Side-chain swaps in a minibinder against a Pseudomonas DUF1652 protein

The target is a DUF1652 domain-containing protein from Pseudomonas.

Target sequence: MALPHLERPMAIRRHFEIRYRIHGQMKLFVQTDSQMTDSDAWYYACLHAGIGLMHDLTPPSEEIVVLKHHAERSGLTDVSWQEQT

Starting minibinder, 65 residues: MRKVRIARRFSDEELETIRNRLGLVVVDGVVYAYEDEEDEILAALDGANAEERRLYKYILRSLQQ

A model of the two together, with the target as the first chain:
């Protein structure tokens, strides 16, 4: 019991409202995750908007700058998020 | 239980990570996730490095769609 139980993950389910603008149009969706940062929100917004993310070679410390730049070239702006209760 | 085919191509290195870290089914290079595996993905994010974080979040979103 201990080893199989110890391997079973304990999920932390949080719900985040993510808002973004794409080609001038505001979009909103809820993402279930265990954690959220500004970089995560831009990543999810790109996925929701259907923007291709072909270049994932950016060092972690600069990821949000590169990701934001890529998204903005594709028309995605004004990303924000807040946790729902 | 609903099984979701993840509609992305993965490198061999990514597939190995998915099999070993998430325990998801991989058949002929195609990743499948069941609804009850969402919790395992959520838990794996806690220890994920930068590349793993993006990989796991992609799969997580695909499963939730």
């Amino acid at each position: 019991m201990a080893l199989p139980h110890l391997e079973r993950p304990m999920a932390i389910r949080r719900h985040f409202e993510i808002r973004y603008r794409i080609h001038g149009q505001m979009k909103l969706f809820v993402q279930t995750d265990s954690q959220m940062t500004d970089s995560d929100a831009w990543y999810y917004a790109c996925l929701h908007a259907g923007i291709g993310l072909m270049h994932d070679l950016t060092p972690p410390s600069e990821e949000i700058v590169v990701l934001k730049h890529h998204a903005e070239r594709s028309g995605l702006t004004d990303v924000s998020w807040q946790e729902q209760t | 239980m609903r099984k979701v085919r993840i509609a992305r191509r993965f490198s061999d290195e990514e597939l190995e990570t998915i099999r070993n870290r998430l325990g998801l089914v991989v058949v002929d290079g195609v990743v499948y996730a069941y609804e009850d595996e969402e919790d395992e993905i959520l838990a794996a994010l806690d220890g994920a490095n930068a590349e793993e974080r993006r990989l796991y979040k992609y799969i997580l979103r695909s499963l939730q769609q």

Every structure here comes from a model, and every effect on binding is predicted from those structures rather than measured.

Q: What happens in the first trial, which swaps the binder's leucine 45 to isoleucine in helix 2?

A: The swap is predicted to improve binding, and this design becomes the current lead. Leu45 makes a backbone hydrogen bond to target Gln35, whereas the branched Ile45 rests against that residue. Gln35 also trades a hydrogen bond with binder Arg53 for one with binder Asp46, so the benefit may come from a local resettling.

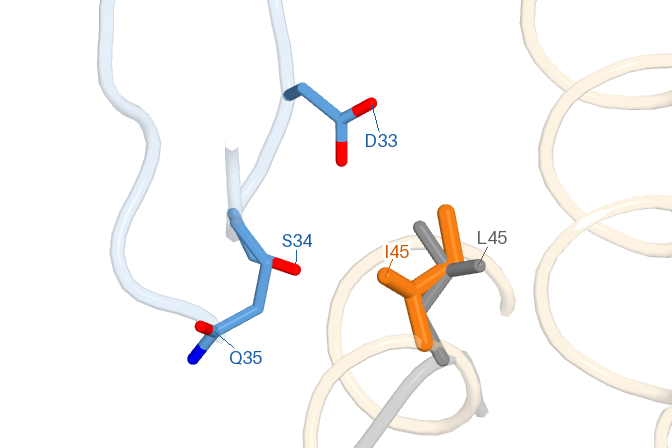
Leucine 45 to isoleucine, with the old side chain in gray, the new one in orange, and target Asp33, Ser34 and Gln35 in blue. Only one of the repeated predictions is pictured each time, with dashes for its possible hydrogen bonds; a bond that most other predictions lack is treated as absent in the text.

Q: What about aspartate 46 to glutamate in helix 2, together with arginine 54 to phenylalanine in helix 3?

A: The result is a better predicted binder, and both swaps are kept. Asp46 hydrogen-bonds to target Gln35, while the longer Glu46 lies against both Ser34 and Gln35. Position 54 gives up a hydrogen bond to target Ser39 and a salt bridge to Glu63, and its new ring meets Ser39, Tyr43, Leu57 and Leu67, a largely nonpolar setting. Either swap could be responsible.

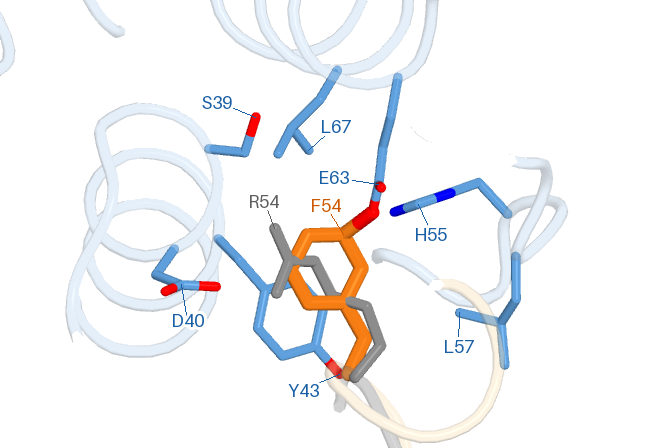
Arginine 54 to phenylalanine, with target Ser39, Tyr43, Leu57, Glu63 and Leu67.

Q: How does the current lead respond to leucine 42 to isoleucine in helix 2, plus tyrosine 58 to arginine in helix 3?

A: The predicted effect is negative, so neither is kept. Ile42 retains the leucine's contacts and adds target Arg13. Arg58 touches target Leu47, as the tyrosine does, and adds a hydrogen bond to Tyr43. Elsewhere, binder Glu46, Arg53 and Phe54 each lose some packing, which may outweigh the additions, though the blame cannot be assigned to one swap.

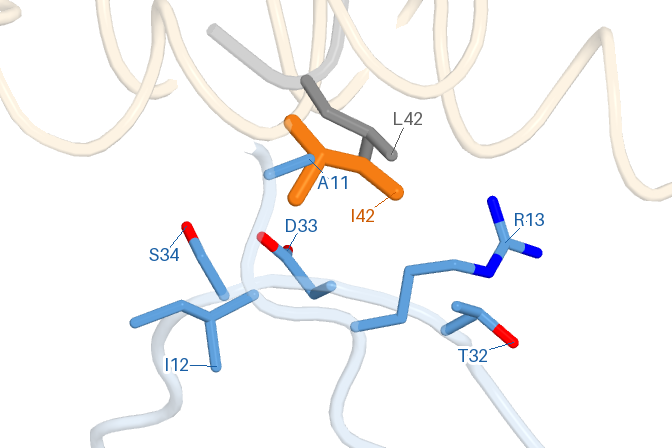
Leucine 42 to isoleucine, with target Ala11, Arg13, Asp33 and Ser34.

Q: What comes of swapping arginine 61 to phenylalanine in helix 3?

A: This is predicted to be beneficial, and Phe61 joins Ile45, Glu46 and Phe54 in the current lead. Arg61 lies against target Tyr44 and Leu47, and the phenylalanine keeps both while also reaching His48. The arginine has no salt bridge here, so an uncharged ring plausibly suits this aromatic and aliphatic patch better.

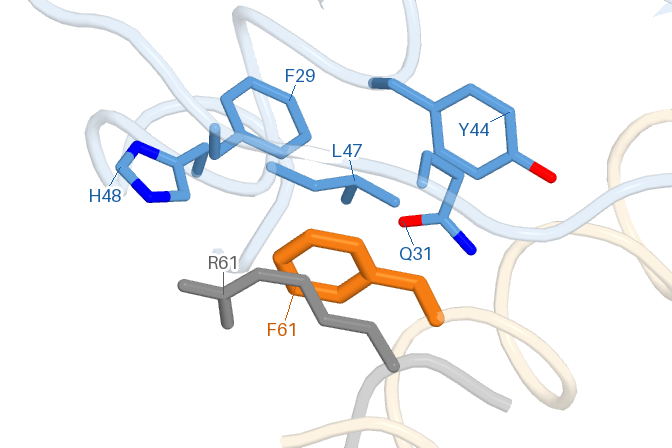
Arginine 61 to phenylalanine, with target Tyr44, Leu47 and His48.

Q: And one position earlier, leucine 60 to phenylalanine?

A: That makes a far poorer predicted binder, and Leu60 stays. The leucine sits against target Asp33, but the ring contacts Thr32 instead. Binder Leu42 also loses its backbone hydrogen bond to target Ser34, and binder Arg53 loses its hold on target Gln35. The extra bulk seems to disturb how both helices meet this stretch of the target.

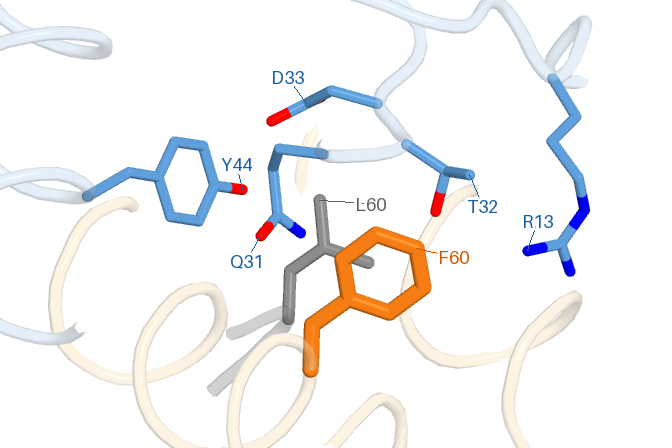
Leucine 60 to phenylalanine, with target Gln31, Thr32 and Asp33.

Q: What does glutamate 40 to arginine in helix 2 do when paired with glutamate 51 to serine in helix 3?

A: The pair is predicted to be neutral and is not carried forward. Binder Glu40 leans on target Pro9, and binder Glu51 only grazes target Ser61. Neither replacement makes a lasting contact, which suggests that the original contacts contribute little.

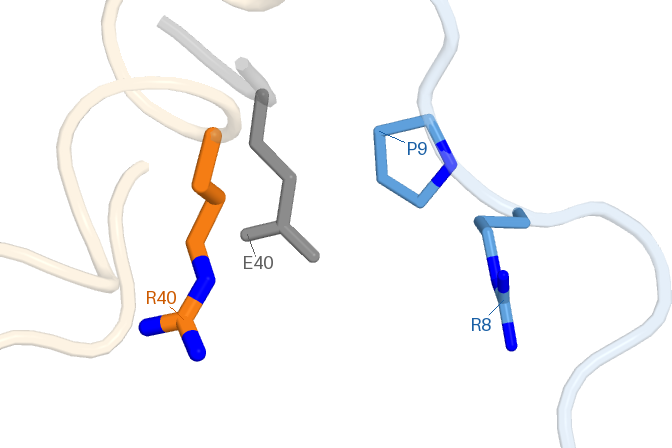
Glutamate 40 to arginine, with target Arg8 and Pro9.

Q: How do aspartate 39 to tyrosine and alanine 43 to phenylalanine fare together in helix 2?

A: Predicted binding is about the same, so the current lead stands. Position 39 exchanges a salt bridge with target Arg13 for packing against Met10 and Ala11. Binder Ala43 rests on target Pro9, while the much larger Phe43 merely brushes Pro9 and Ala11. Gains and losses may cancel, or this loop may matter little.

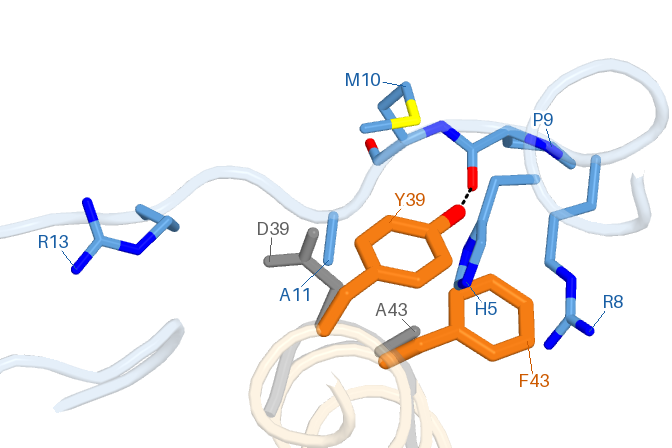
Aspartate 39 to tyrosine and alanine 43 to phenylalanine, with target Pro9, Met10, Ala11 and Arg13.

Q: What if a trial swaps phenylalanine 54 to arginine, restoring the starting residue?

A: The predicted effect is neutral, and Phe54 remains. The ring contacts target Ser39, Tyr43 and Pro60. Arginine keeps the packing and backbone hydrogen bond with Tyr43, hydrogen-bonds to Ser39 and forms a salt bridge with Asp40, so polar contacts appear able to stand in for the ring's. This hints that Glu46 mattered in the earlier paired swap, although position 61 has changed since then.

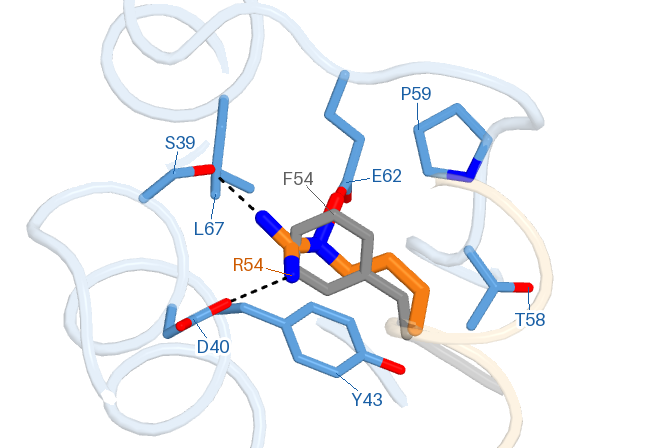
Phenylalanine 54 to arginine, with target Ser39, Asp40 and Tyr43.

Q: What is the effect of aspartate 39 to glutamate in helix 2?

A: Predicted binding hardly moves, and the swap is dropped. Both acids form a salt bridge with target Arg13. That long, flexible partner can probably accommodate the extra methylene group without gain or penalty.

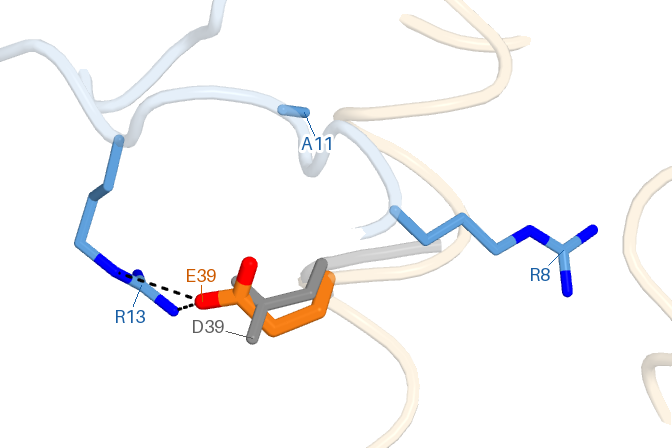
Aspartate 39 to glutamate, with target Arg8, Ala11 and Arg13.

Q: What follows from glutamate 46 to threonine in helix 2, combined with arginine 53 to asparagine in helix 3?

A: The combination is predicted to impair binding severely and is discarded. In the current lead, Glu46 lies against target Ser34 and Gln35, while Arg53 hydrogen-bonds to target Gln35 and pairs with the charge of Asp40. The variant cannot be placed reliably on the target, so its contacts are unknown. Shorter side chains and the missing positive charge are plausible causes, but this trial does not separate the swaps.

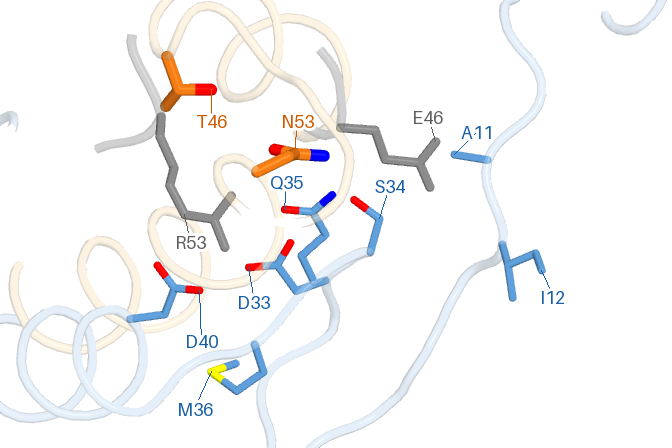
Arginine 53 to asparagine and glutamate 46 to threonine, laid onto the earlier design's pose, with target Ser34, Gln35 and Asp40.

Q: How about lysine 61's aromatic replacement gaining a hydroxyl, or more exactly, phenylalanine 61 to tyrosine?

A: It is predicted to be neutral, so Phe61 is retained. The tyrosine still covers target Tyr44 and Leu47, although it no longer contacts His48. Either ring seems adequate, which suggests that the His48 contact alone does not explain phenylalanine's advantage over the original residue, which is Arg61 and not a lysine.

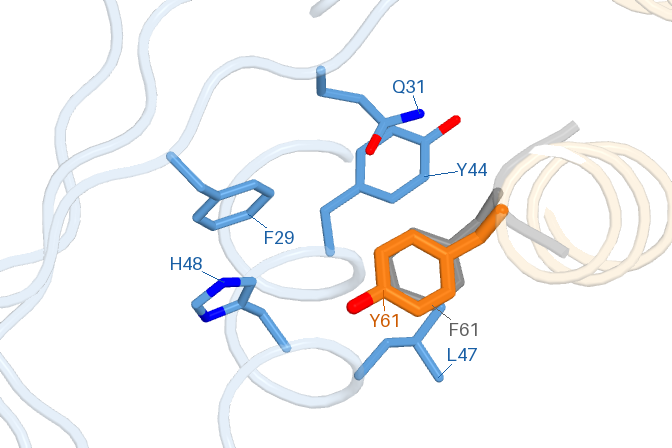
Phenylalanine 61 to tyrosine, with target Tyr44, Leu47 and His48.

Q: What happens with lysine 57 to valine in helix 3?

A: The predicted effect is strongly negative, and the lysine stays. Lys57 forms salt bridges with target Asp33 and Asp40, hydrogen-bonds to the backbone of Gln35, and lies along Tyr43 and Tyr44. The variant has no dependable bound arrangement. Valine is short and uncharged, so it presumably cannot serve this acidic site, and it is also less suited to a helix.

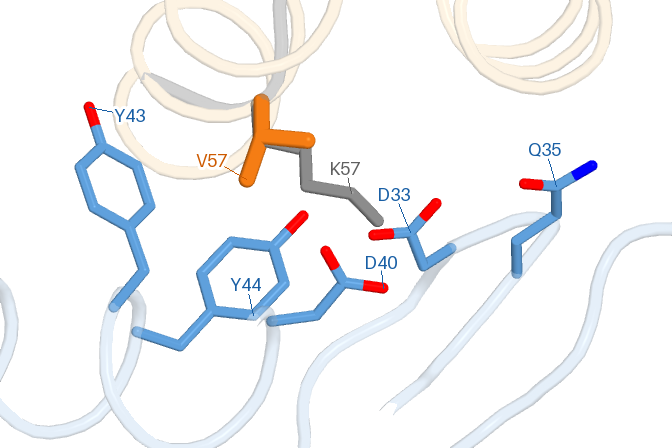
Lysine 57 to valine, laid onto the earlier design's pose, with target Asp33, Gln35, Asp40, Tyr43 and Tyr44.

Q: Where does arginine 53 to aspartate, a turn earlier in that helix, leave the design?

A: It is a much poorer predicted binder and is set aside. Arg53 engages target Gln35 and Asp40, and the model finds no convincing placement for the variant. A likely reason is that the swap removes a salt bridge and puts a negative charge near Asp40. The large loss in the trial containing Asn53 also fits a need for arginine's reach or charge.

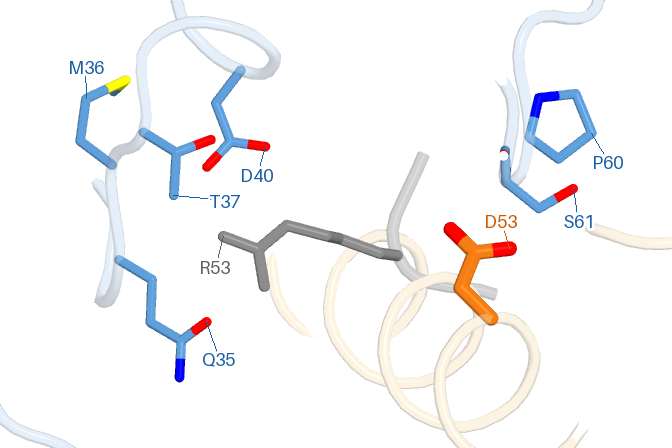
Arginine 53 to aspartate, laid onto the earlier design's pose, with target Gln35, Thr37 and Asp40.

Q: Back in helix 2, what does isoleucine 45 to histidine do?

A: The swap is predicted to be deleterious, so Ile45 is kept. In the current lead, the isoleucine only skims target Asp33, Ser34 and Gln35, whereas histidine hydrogen-bonds to the latter two. However, binder Leu42 loses its backbone hydrogen bond to Ser34, and binder Lys57 loses its bond to the Gln35 backbone. The new bonds may come at the cost of more useful ones.

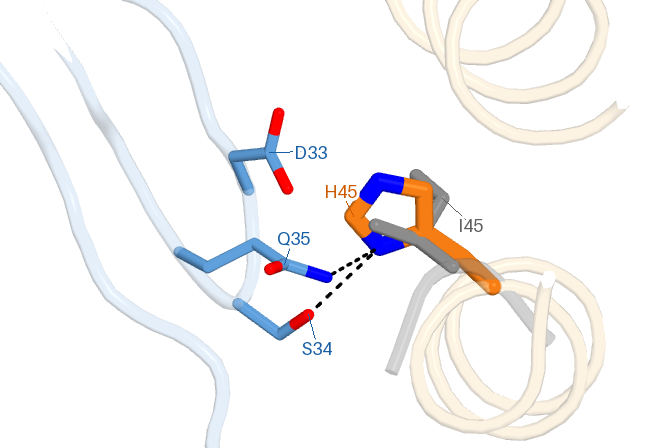
Isoleucine 45 to histidine, with target Asp33, Ser34 and Gln35.

Q: How does alanine 50 to tryptophan in helix 3 turn out?

A: There is essentially no predicted change, and the current lead holds. Ala50 scarcely reaches target Ser61, while tryptophan spreads over Pro59, Ser61 and Glu62 and hydrogen-bonds to the backbone there. Target Asp56 gains a salt bridge with binder Arg8 but also comes near the like-charged binder Glu14, and binder Phe54 leaves target Pro60. These changes may offset one another.

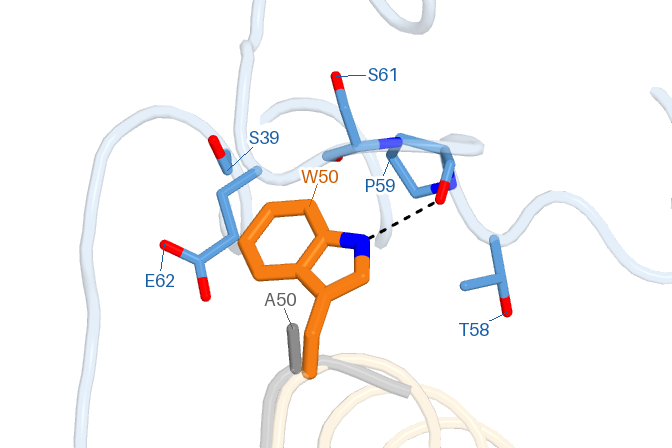
Alanine 50 to tryptophan, with target Pro59, Ser61 and Glu62.

Q: What about phenylalanine 54 to tyrosine?

A: This is predicted to be neutral and is not adopted. Tyrosine preserves the contacts with target Tyr43, gains a hydrogen bond to Asp40, and touches Pro59 in place of Ser39 and Pro60. Phenylalanine, arginine and tyrosine all maintain the Tyr43 contacts, which may be why they fare alike.

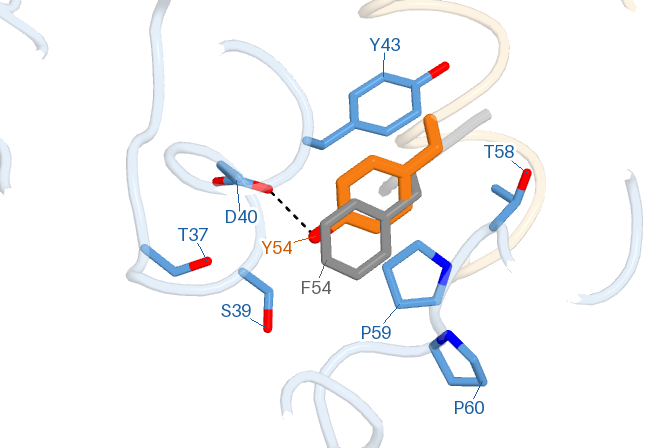
Phenylalanine 54 to tyrosine, with target Asp40, Tyr43, Pro59 and Pro60.

Q: What results from lysine 57 to methionine?

A: It is predicted to impair binding greatly, and Lys57 remains. No trustworthy complex emerges for this variant. Methionine has nearly lysine's reach and is comfortable in a helix, but it cannot form the salt bridges to target Asp33 and Asp40 or donate the hydrogen bond to Gln35. Taken with valine, this points to lysine's charged tip as the important feature.

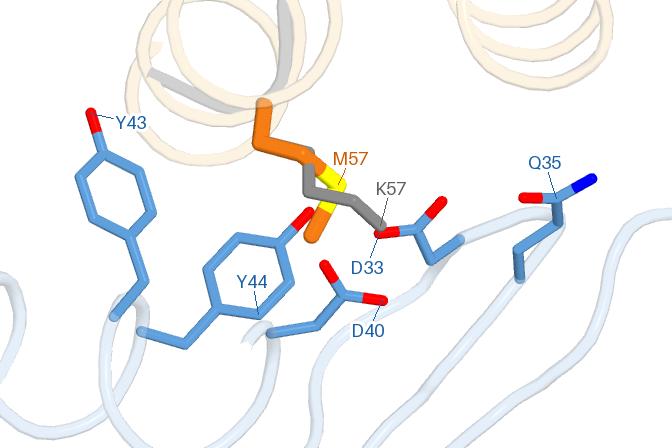
Lysine 57 to methionine, laid onto the earlier design's pose, with target Asp33, Gln35 and Asp40.

The best design overall carries leucine 45 to isoleucine, aspartate 46 to glutamate, arginine 54 to phenylalanine and arginine 61 to phenylalanine. It is a far better predicted binder than the start, and its interface is modelled with confidence.

Final sequence: MRKVRIARRFSDEELETIRNRLGLVVVDGVVYAYEDEEDEILAAIEGANAEERFLYKYILFSLQQ

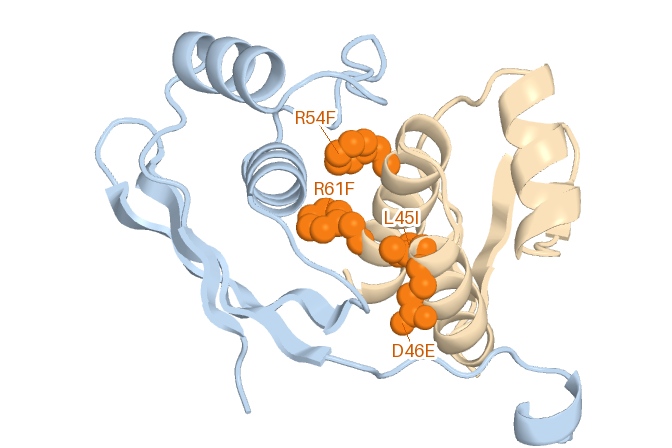
The final complex, with the target in pale blue, the binder in pale orange, and side chains that differ from the start as orange spheres.

Against this target, the predictions favor long, positively charged side chains on binder helix 3: Lys57 between target Asp33 and Asp40, and Arg53 beside target Gln35 and Asp40. They also favor an aromatic ring at binder position 61, over target Tyr44 and Leu47. Binder position 54 accepts phenylalanine, tyrosine or arginine against target Tyr43. On helix 2, the favored arrangement has Ile45 and Glu46 beside target Ser34 and Gln35, though Glu46 is never tested alone.

The swaps tried at binder positions 39, 40, 43, 50 and 51 make little predicted difference, even when they add contacts. The predictions argue against removing the positive charge at 57, putting a short polar or acidic residue at 53, and combining Ile42 with Arg58. They also disfavor phenylalanine at 60 and histidine at 45, both of which disrupt existing hydrogen bonds to target Ser34 and Gln35.